Target, a DUF1059 domain-containing protein from a Xanthomonadales bacterium: MKSMTCRDLGGACDLAFTGERFEEIEAQSKAHGMDMFRAQDPAHLQAMSAMRKLMENPEQMAEWYEGKRREFEAL

Starting minibinder, 76 residues: GEESEEERRRRLRRYESLVRFIFDWGQDIYELIPGLDEEEAARIVLRILEKYEERAKSEEEREIIRRFKRKALRIL

The two are predicted to dock like this:
Amino acid sequence: MKSMTCRDLGGACDLAFTGERFEEIEAQSKAHGMDMFRAQDPAHLQAMSAMRKLMENPEQMAEWYEGKRREFEAL
Amino acid sequence: GEESEEERRRRLRRYESLVRFIFDWGQDIYELIPGLDEEEAARIVLRILEKYEERAKSEEEREIIRRFKRKALRIL
């Protein structure tokens, strides 16, 4: 069982997500982000906005995403 | 160095995982951002996917992107 935090994945807090596969971590991170949006948490809203800007640059987004996958695999 | 078939399949699966992540985020944008509706989110996602398609390095990667573009177009 591997662990990464919300901040490890570009979020705004230290909530930990655990799983055996990277996709499980992604799903928990997304669910948490949706909870933070519903709560209107300003720091997480800013993090979501930053993610949207990152997605507009294919090379930067690919580097970020694959970097997080490699980080997970190394745990 | 030439890419093996196993490396190619792994690369394409990882590429699809990335594109799905982008699409899923965009698909949910109107739920996350006040003032956007579903069609506006789909237009943004479509524009982003077009940038990925322009920079894709193989036809297999472009076909993956086109599948998700079709999903976005169905929302419009």

The site was a helical surface of the target, where methionines and aromatic residues lay among charged ones such as Lys30, Glu59 and Arg69. The binder's first helix ran along it, while the second met the area around target Pro58. Nothing was measured in the lab, so every structure and outcome here came from computation. Each design was compared with the parent, the best design up to that point. Below, residues belong to the binder unless marked as the target's.

Design 1 combined p.Ile29Trp and p.Arg55Lys, and predicted affinity stayed about level. The larger Trp29 reached target Phe37, Met48 and Arg52, where isoleucine had made no steady contact. Lys55 stayed against target Pro58 but lacked arginine's salt bridge to target Glu59. Gain and loss may have cancelled, and the parent was retained.

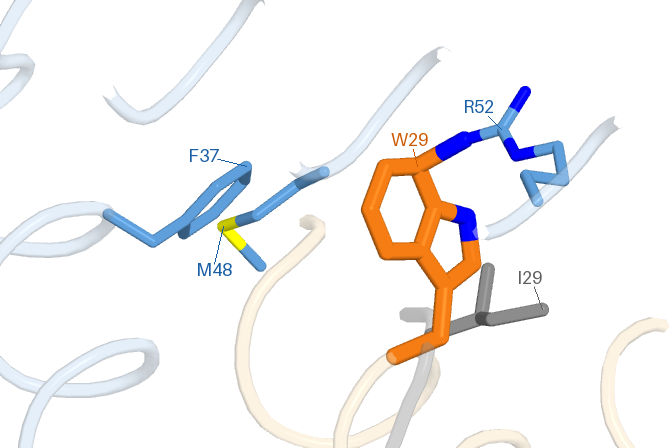
p.Ile29Trp near target Phe37, Met48 and Arg52, with the old side chain gray, the new one orange and target residues blue. Only one of the repeated predictions is pictured each time, with dashes for its possible hydrogen bonds; a bond that most other predictions lack is treated as absent in the text.

With p.Phe21Trp, p.Ile33Met and p.Tyr52Trp, design 2 was expected to be a much weaker binder. Phe21 had rested against target Glu26, Met61, Trp64 and Tyr65, Tyr52 against target Pro58 and Met61, and Ile33 had grazed target Phe37. The new complex could not be modelled reliably, so crowding by the tryptophans was only a possible cause.

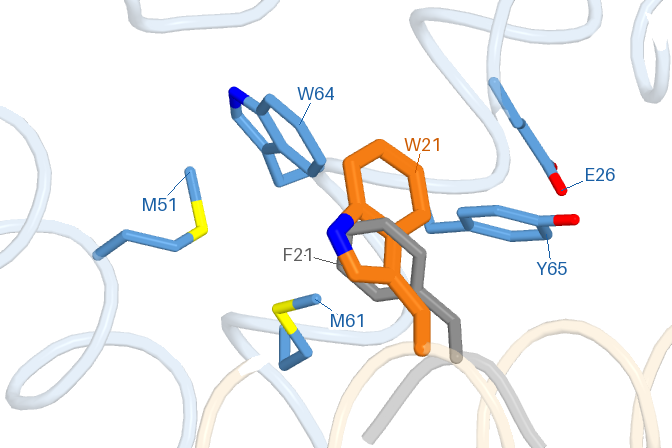
p.Phe21Trp with target Met61, Trp64 and Tyr65.

Design 3 carried p.Leu18Phe, p.Lys51Arg and p.Arg55Gln, with a neutral predicted effect. Phe18 covered the same target residues as leucine (Met61, Ala62 and Tyr65), suggesting room for either hydrophobic shape. Arg51 traded contact with target Pro58 for a hydrogen bond to the backbone of target Glu56, while Gln55 gave up the salt bridge. None was kept.

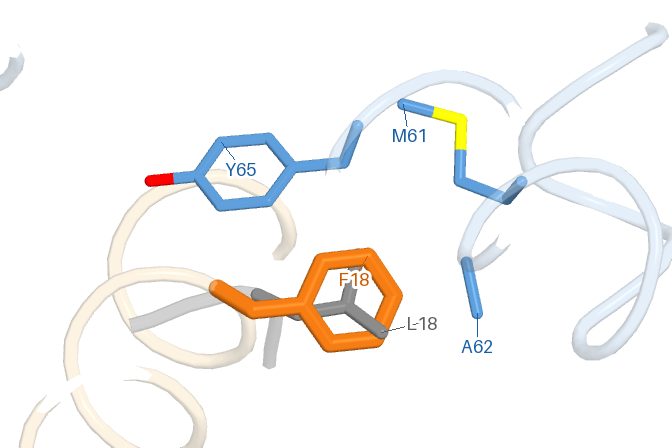
p.Leu18Phe with target Met61, Ala62 and Tyr65.

The replacements p.Asp28Met and p.Leu32Met in design 4 were expected to help. Met28 lay against target Met34, and Asp24 took over Asp28's salt bridge to target Lys30. Met32 reached target Phe37, Leu45 and Met48, where leucine had touched target Met34 and Phe37. Flexible nonpolar chains probably suited this greasy patch, and the design became the parent.

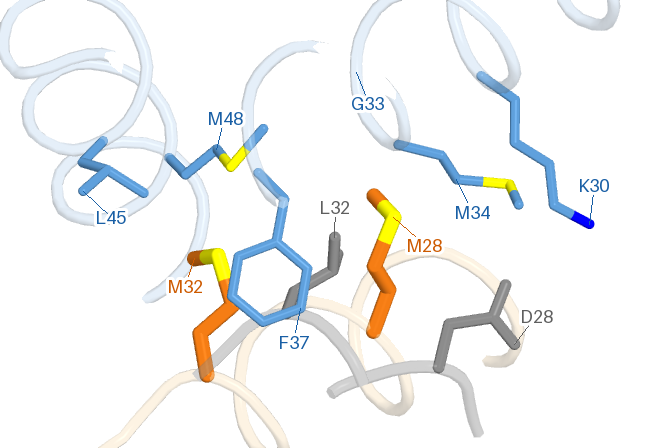
p.Leu32Met and p.Asp28Met with target Lys30, Met34, Phe37 and Met48.

For design 5, with p.Asp24Gln, p.Tyr30Leu and p.Tyr52Ala, predicted affinity decreased sharply. Uncharged Gln24 could not maintain the salt bridge. Tyr30 had leaned on target Arg52 and hydrogen-bonded to target Glu56, while Tyr52 had covered target Pro58 and Met61 and bonded to the backbone of target Met55. Neither smaller substitute held a steady contact.

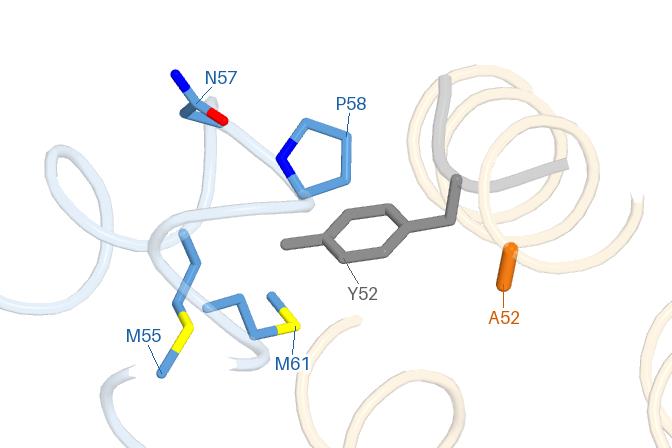
p.Tyr52Ala with target Met55, Pro58 and Met61.

Design 6 introduced p.Arg20Tyr, p.Phe21Met and p.Met28Trp, and the predicted effect was negative. Met21 kept target Met61 and Tyr65 but lost target Met51 and Trp64, perhaps for want of a broad ring. Trp28 added contact with target Gly33 and Met48, while Ile29 lost target Met48 and Met51. Position 20 made no steady contact in either form.

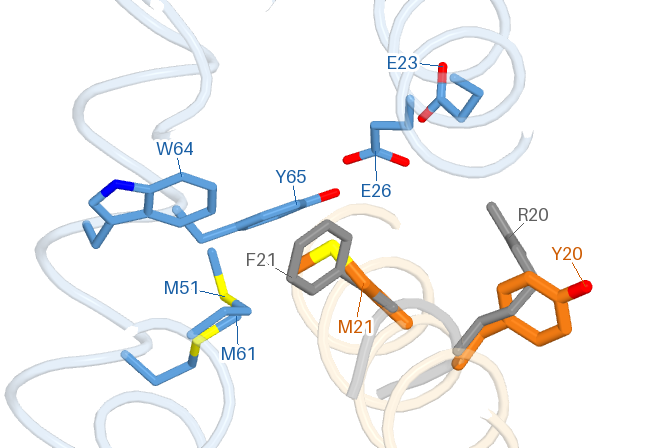
p.Phe21Met and p.Arg20Tyr with target Met51, Met61, Trp64 and Tyr65.

The pair p.Leu18Arg and p.Tyr30Phe made design 7 a weaker binder in prediction. Arg18 gained a salt bridge to target Glu66 but left target Met61. Phe30 still met target Arg52 but had no hydroxyl for target Glu56. The new charge pair apparently did not repay these losses.

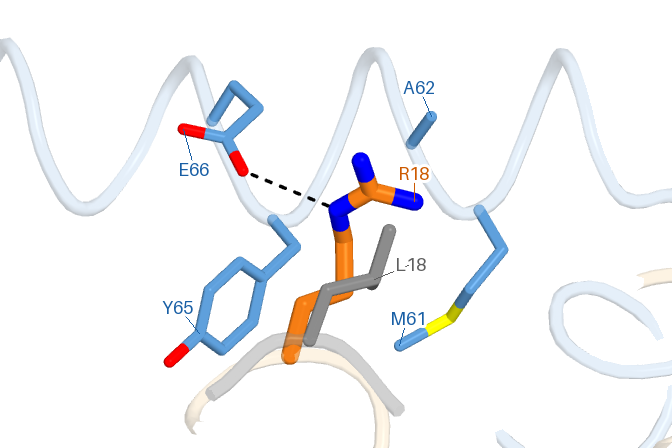
p.Leu18Arg with target Met61, Tyr65 and Glu66.

In design 8, p.Tyr30Ser, p.Lys51Phe and p.Arg55Glu were expected to hurt considerably. The binder shifted on the target, and Ser30 and Glu55 made no steady contacts. Phe51 lay on target Glu59 and Ala62 instead of bonding to the backbone of target Glu56. Removing positive charge and adding negative charge beside these glutamates may have contributed.

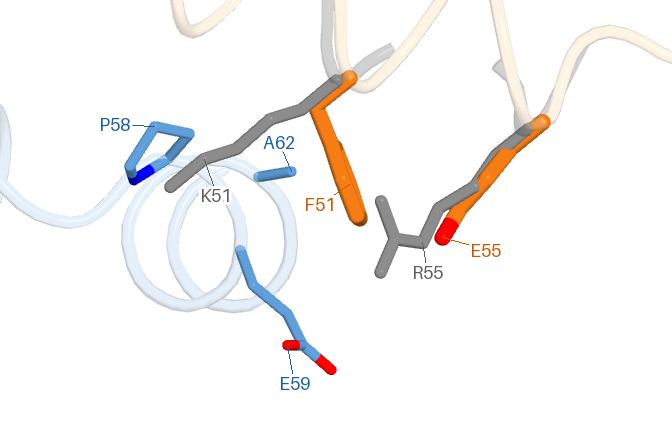
p.Lys51Phe and p.Arg55Glu near target Pro58, Glu59 and Ala62, with the old binder laid onto the new pose.

Design 9 brought p.Arg14Asn, p.Ile22Val and p.Ile44Lys, and predicted affinity increased. Arg14 had formed a salt bridge with target Glu73 but sat close to the like charge of target Arg69. Neutral Asn14 hydrogen-bonded to that arginine instead, plausibly relieving repulsion. Val22 touched target Met55 rather than Met61, and position 44 stayed off the interface. All three passed into the new parent.

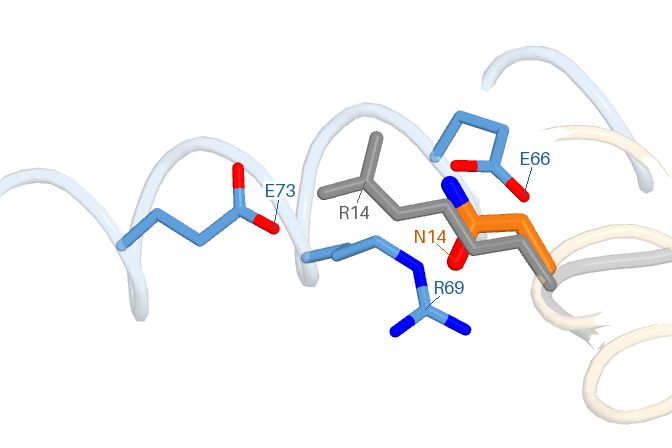
p.Arg14Asn with target Arg69 and Glu73.

With p.Asn14Gly and p.Tyr52His, design 10 had a negative predicted effect. Glycine had no side chain to offer target Arg69, although Ser17 picked up a hydrogen bond there. The smaller, more polar His52 retained target Pro58 but lost target Met61 and the backbone bond to target Met55.

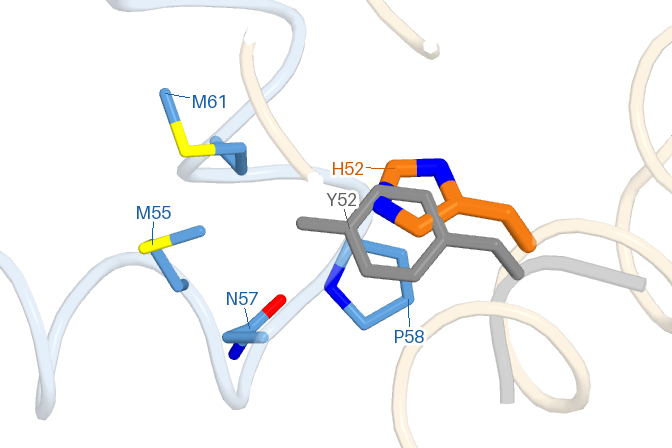
p.Tyr52His with target Met55, Pro58 and Met61.

Design 11, containing p.Val22Trp, p.Trp25Tyr and p.Met32Ile, was expected to bind far more weakly. Trp22 added a backbone hydrogen bond to target Met55, and Tyr25 met the same residue, leaving tryptophan's contacts with target Ser29, Lys30 and Met48. Ile32 still touched target Phe37. Two rings at one methionine may have crowded their neighbours, since Phe21 lost target Met51 and Tyr52 lost target Met61.

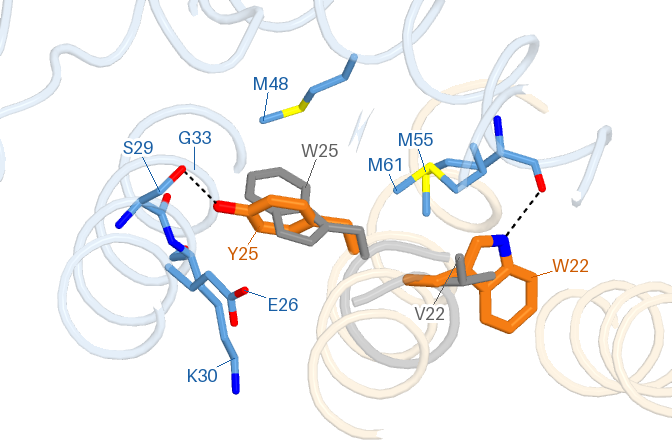
p.Trp25Tyr and p.Val22Trp with target Lys30, Met48 and Met55.

Under p.Arg10Lys, p.Leu18Val and p.Arg55Gln in design 12, predicted affinity decreased. The shorter Val18 no longer reached target Met61, Gln55 lost the salt bridge to target Glu59, and Asn14 parted from target Arg69. Position 10 had no steady contact either way. Since Gln55 had been tolerated in design 3, valine was the likelier cause.

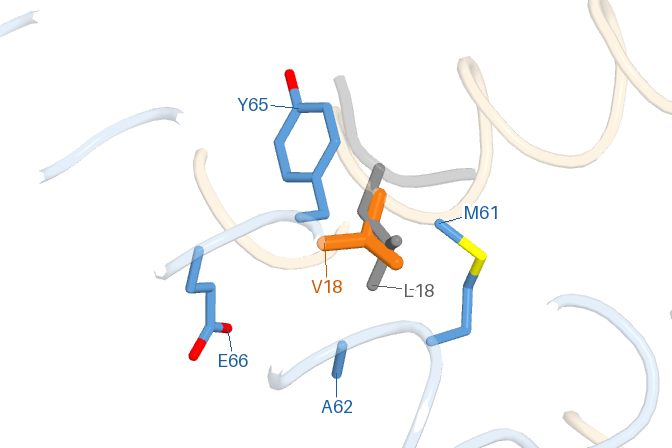
p.Leu18Val with target Met61, Ala62 and Tyr65.

Design 13 joined p.Trp25Thr, p.Ile29Leu and p.Tyr52Met, and was expected to be a stronger binder. Thr25 exchanged tryptophan's contacts for target Met55. Leu29 kept isoleucine's contacts with target Met48, Met51 and Arg52, adding target Met55 and a backbone hydrogen bond to target Arg52. Met52 covered target Pro58 and Met61 without tyrosine's hydrogen bond. Less bulk may have let the helices settle closer, outweighing the loss of Asp24's salt bridge. This became the parent.

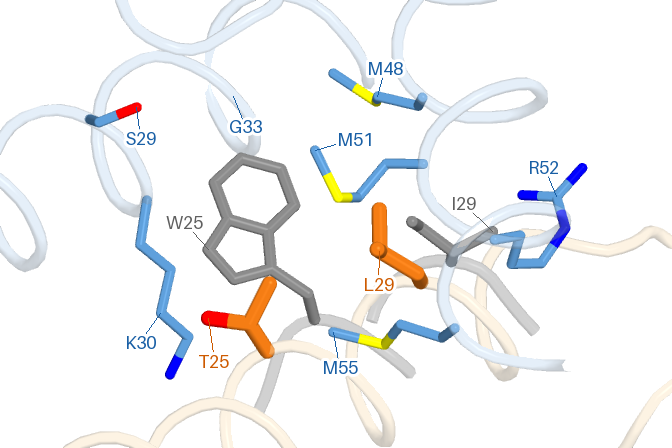
p.Ile29Leu and p.Trp25Thr with target Met48, Met51, Arg52 and Met55.

The predicted effect of p.Phe21Asn, p.Met32Asn and p.Arg55His in design 14 was strongly negative. Of phenylalanine's broad footprint, Asn21 kept only target Tyr65. Asn32 held target Phe37 but lost target Met34 and Met48, and His55 touched target Glu59 without a salt bridge. Short polar amides seemed poor partners for these hydrophobic patches.

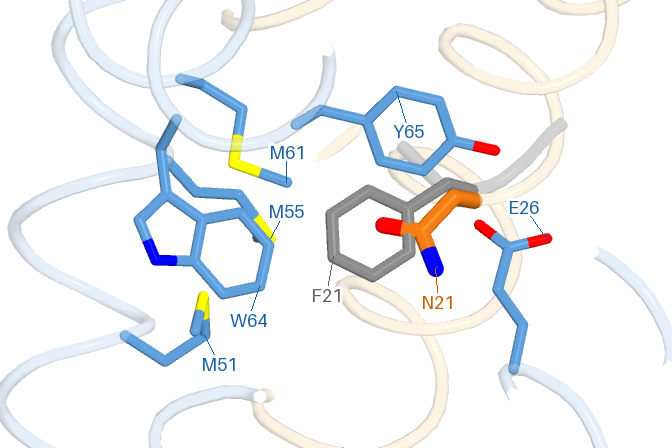
p.Phe21Asn with target Met55, Met61, Trp64 and Tyr65.

Design 15 paired p.Phe21His with p.Leu29Phe, and predicted affinity fell steeply. His21 hydrogen-bonded to target Glu26 but lost target Met55 and Trp64. Phe29 gave up target Met55 and the backbone bond to target Arg52, and Thr25 also lost target Met55. Uncovering that methionine probably cost more than the new bond supplied.

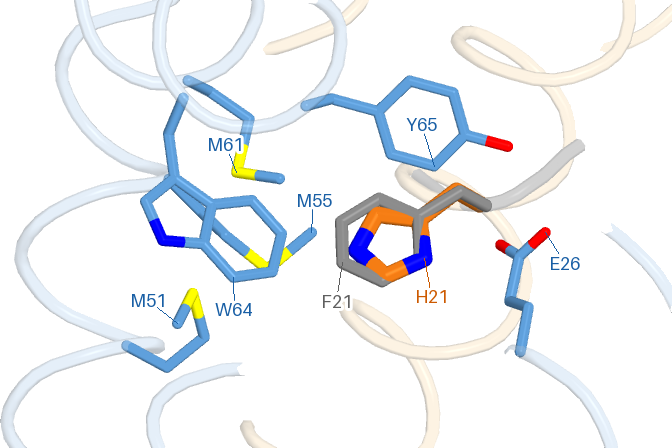
p.Phe21His with target Glu26, Met55 and Trp64.

Together, p.Ser17Ala, p.Met28Asp and p.Met32Gln were expected to hurt design 16. Without serine's hydroxyl, Ala17 lost the hydrogen bond to target Glu23 and only grazed target Tyr65. Asp28 regained its salt bridge to target Lys30, but both it and Gln32 lost target Met34, and Gln32 also left target Met48. Nonpolar coverage again appeared more valuable than a charge pair.

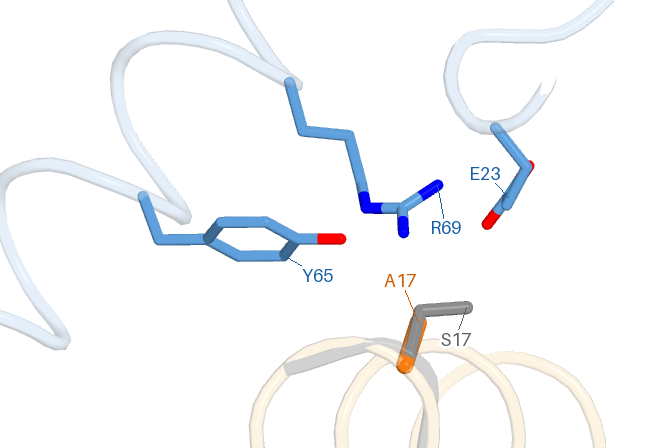
p.Ser17Ala with target Glu23, Tyr65 and Arg69.

Design 17 made p.Asp24Glu and p.Lys51His, leaving predicted affinity essentially unchanged. The longer Glu24 formed a salt bridge to target Lys30, which aspartate had only brushed, and His51 lay on target Pro58 as lysine had. Lost contacts at Leu29, Met52 and Arg55 may have offset the gain, and the parent stood.

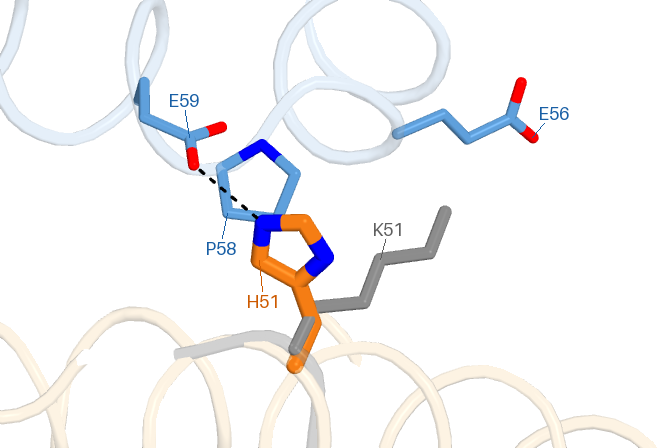
p.Lys51His with target Glu56, Pro58 and Glu59.

Design 13, which also carried the replacements from designs 4 and 9, was the best overall. Its interface was modelled with confidence, and it was expected to be a much stronger binder than the start.

Final sequence: GEESEEERRRRLRNYESLVRFVFDTGQMLYEMIPGLDEEEAARKVLRILEKMEERAKSEEEREIIRRFKRKALRIL

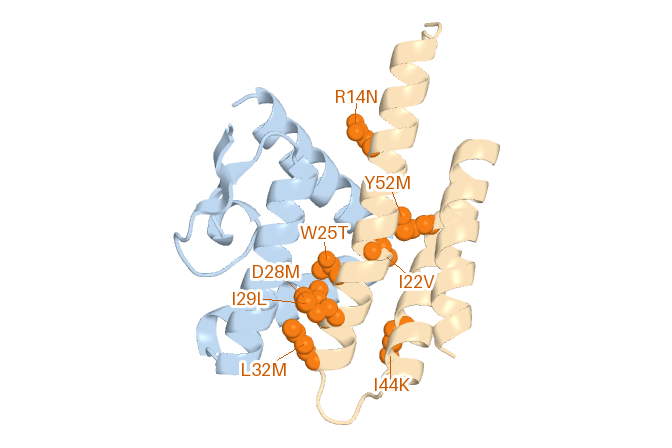
The final complex, with the target pale blue, the binder pale orange and side chains that differ from the start as orange spheres.

Replacements always came in groups, so preferences at single positions remained inferences. The predictions favored close nonpolar coverage of the target's methionines. Phe21 lay centrally against target Met55, Met61, Trp64 and Tyr65, and every design replacing it fared worse. Position 18 suited leucine or phenylalanine, long enough to reach target Met61. Small Val22 and Thr25, together with Leu29, suited the area around target Met55, while flexible Met28 and Met32 covered target Met34, Phe37 and Met48. Methionine or tyrosine at 52 spanned target Pro58 and Met61.

Around this core, the predictions favored neutral Asn14 beside target Arg69, Ser17 bonding to target Glu23, and Tyr30 bonding to target Glu56. Positions 24, 51 and 55 allowed some variation, and added salt bridges did not reliably help. The changes to avoid, on these predictions, were polar side chains at 21 or 32, tryptophan at 21, 22 or 52, loss of Tyr30, and negative charge facing target Glu59.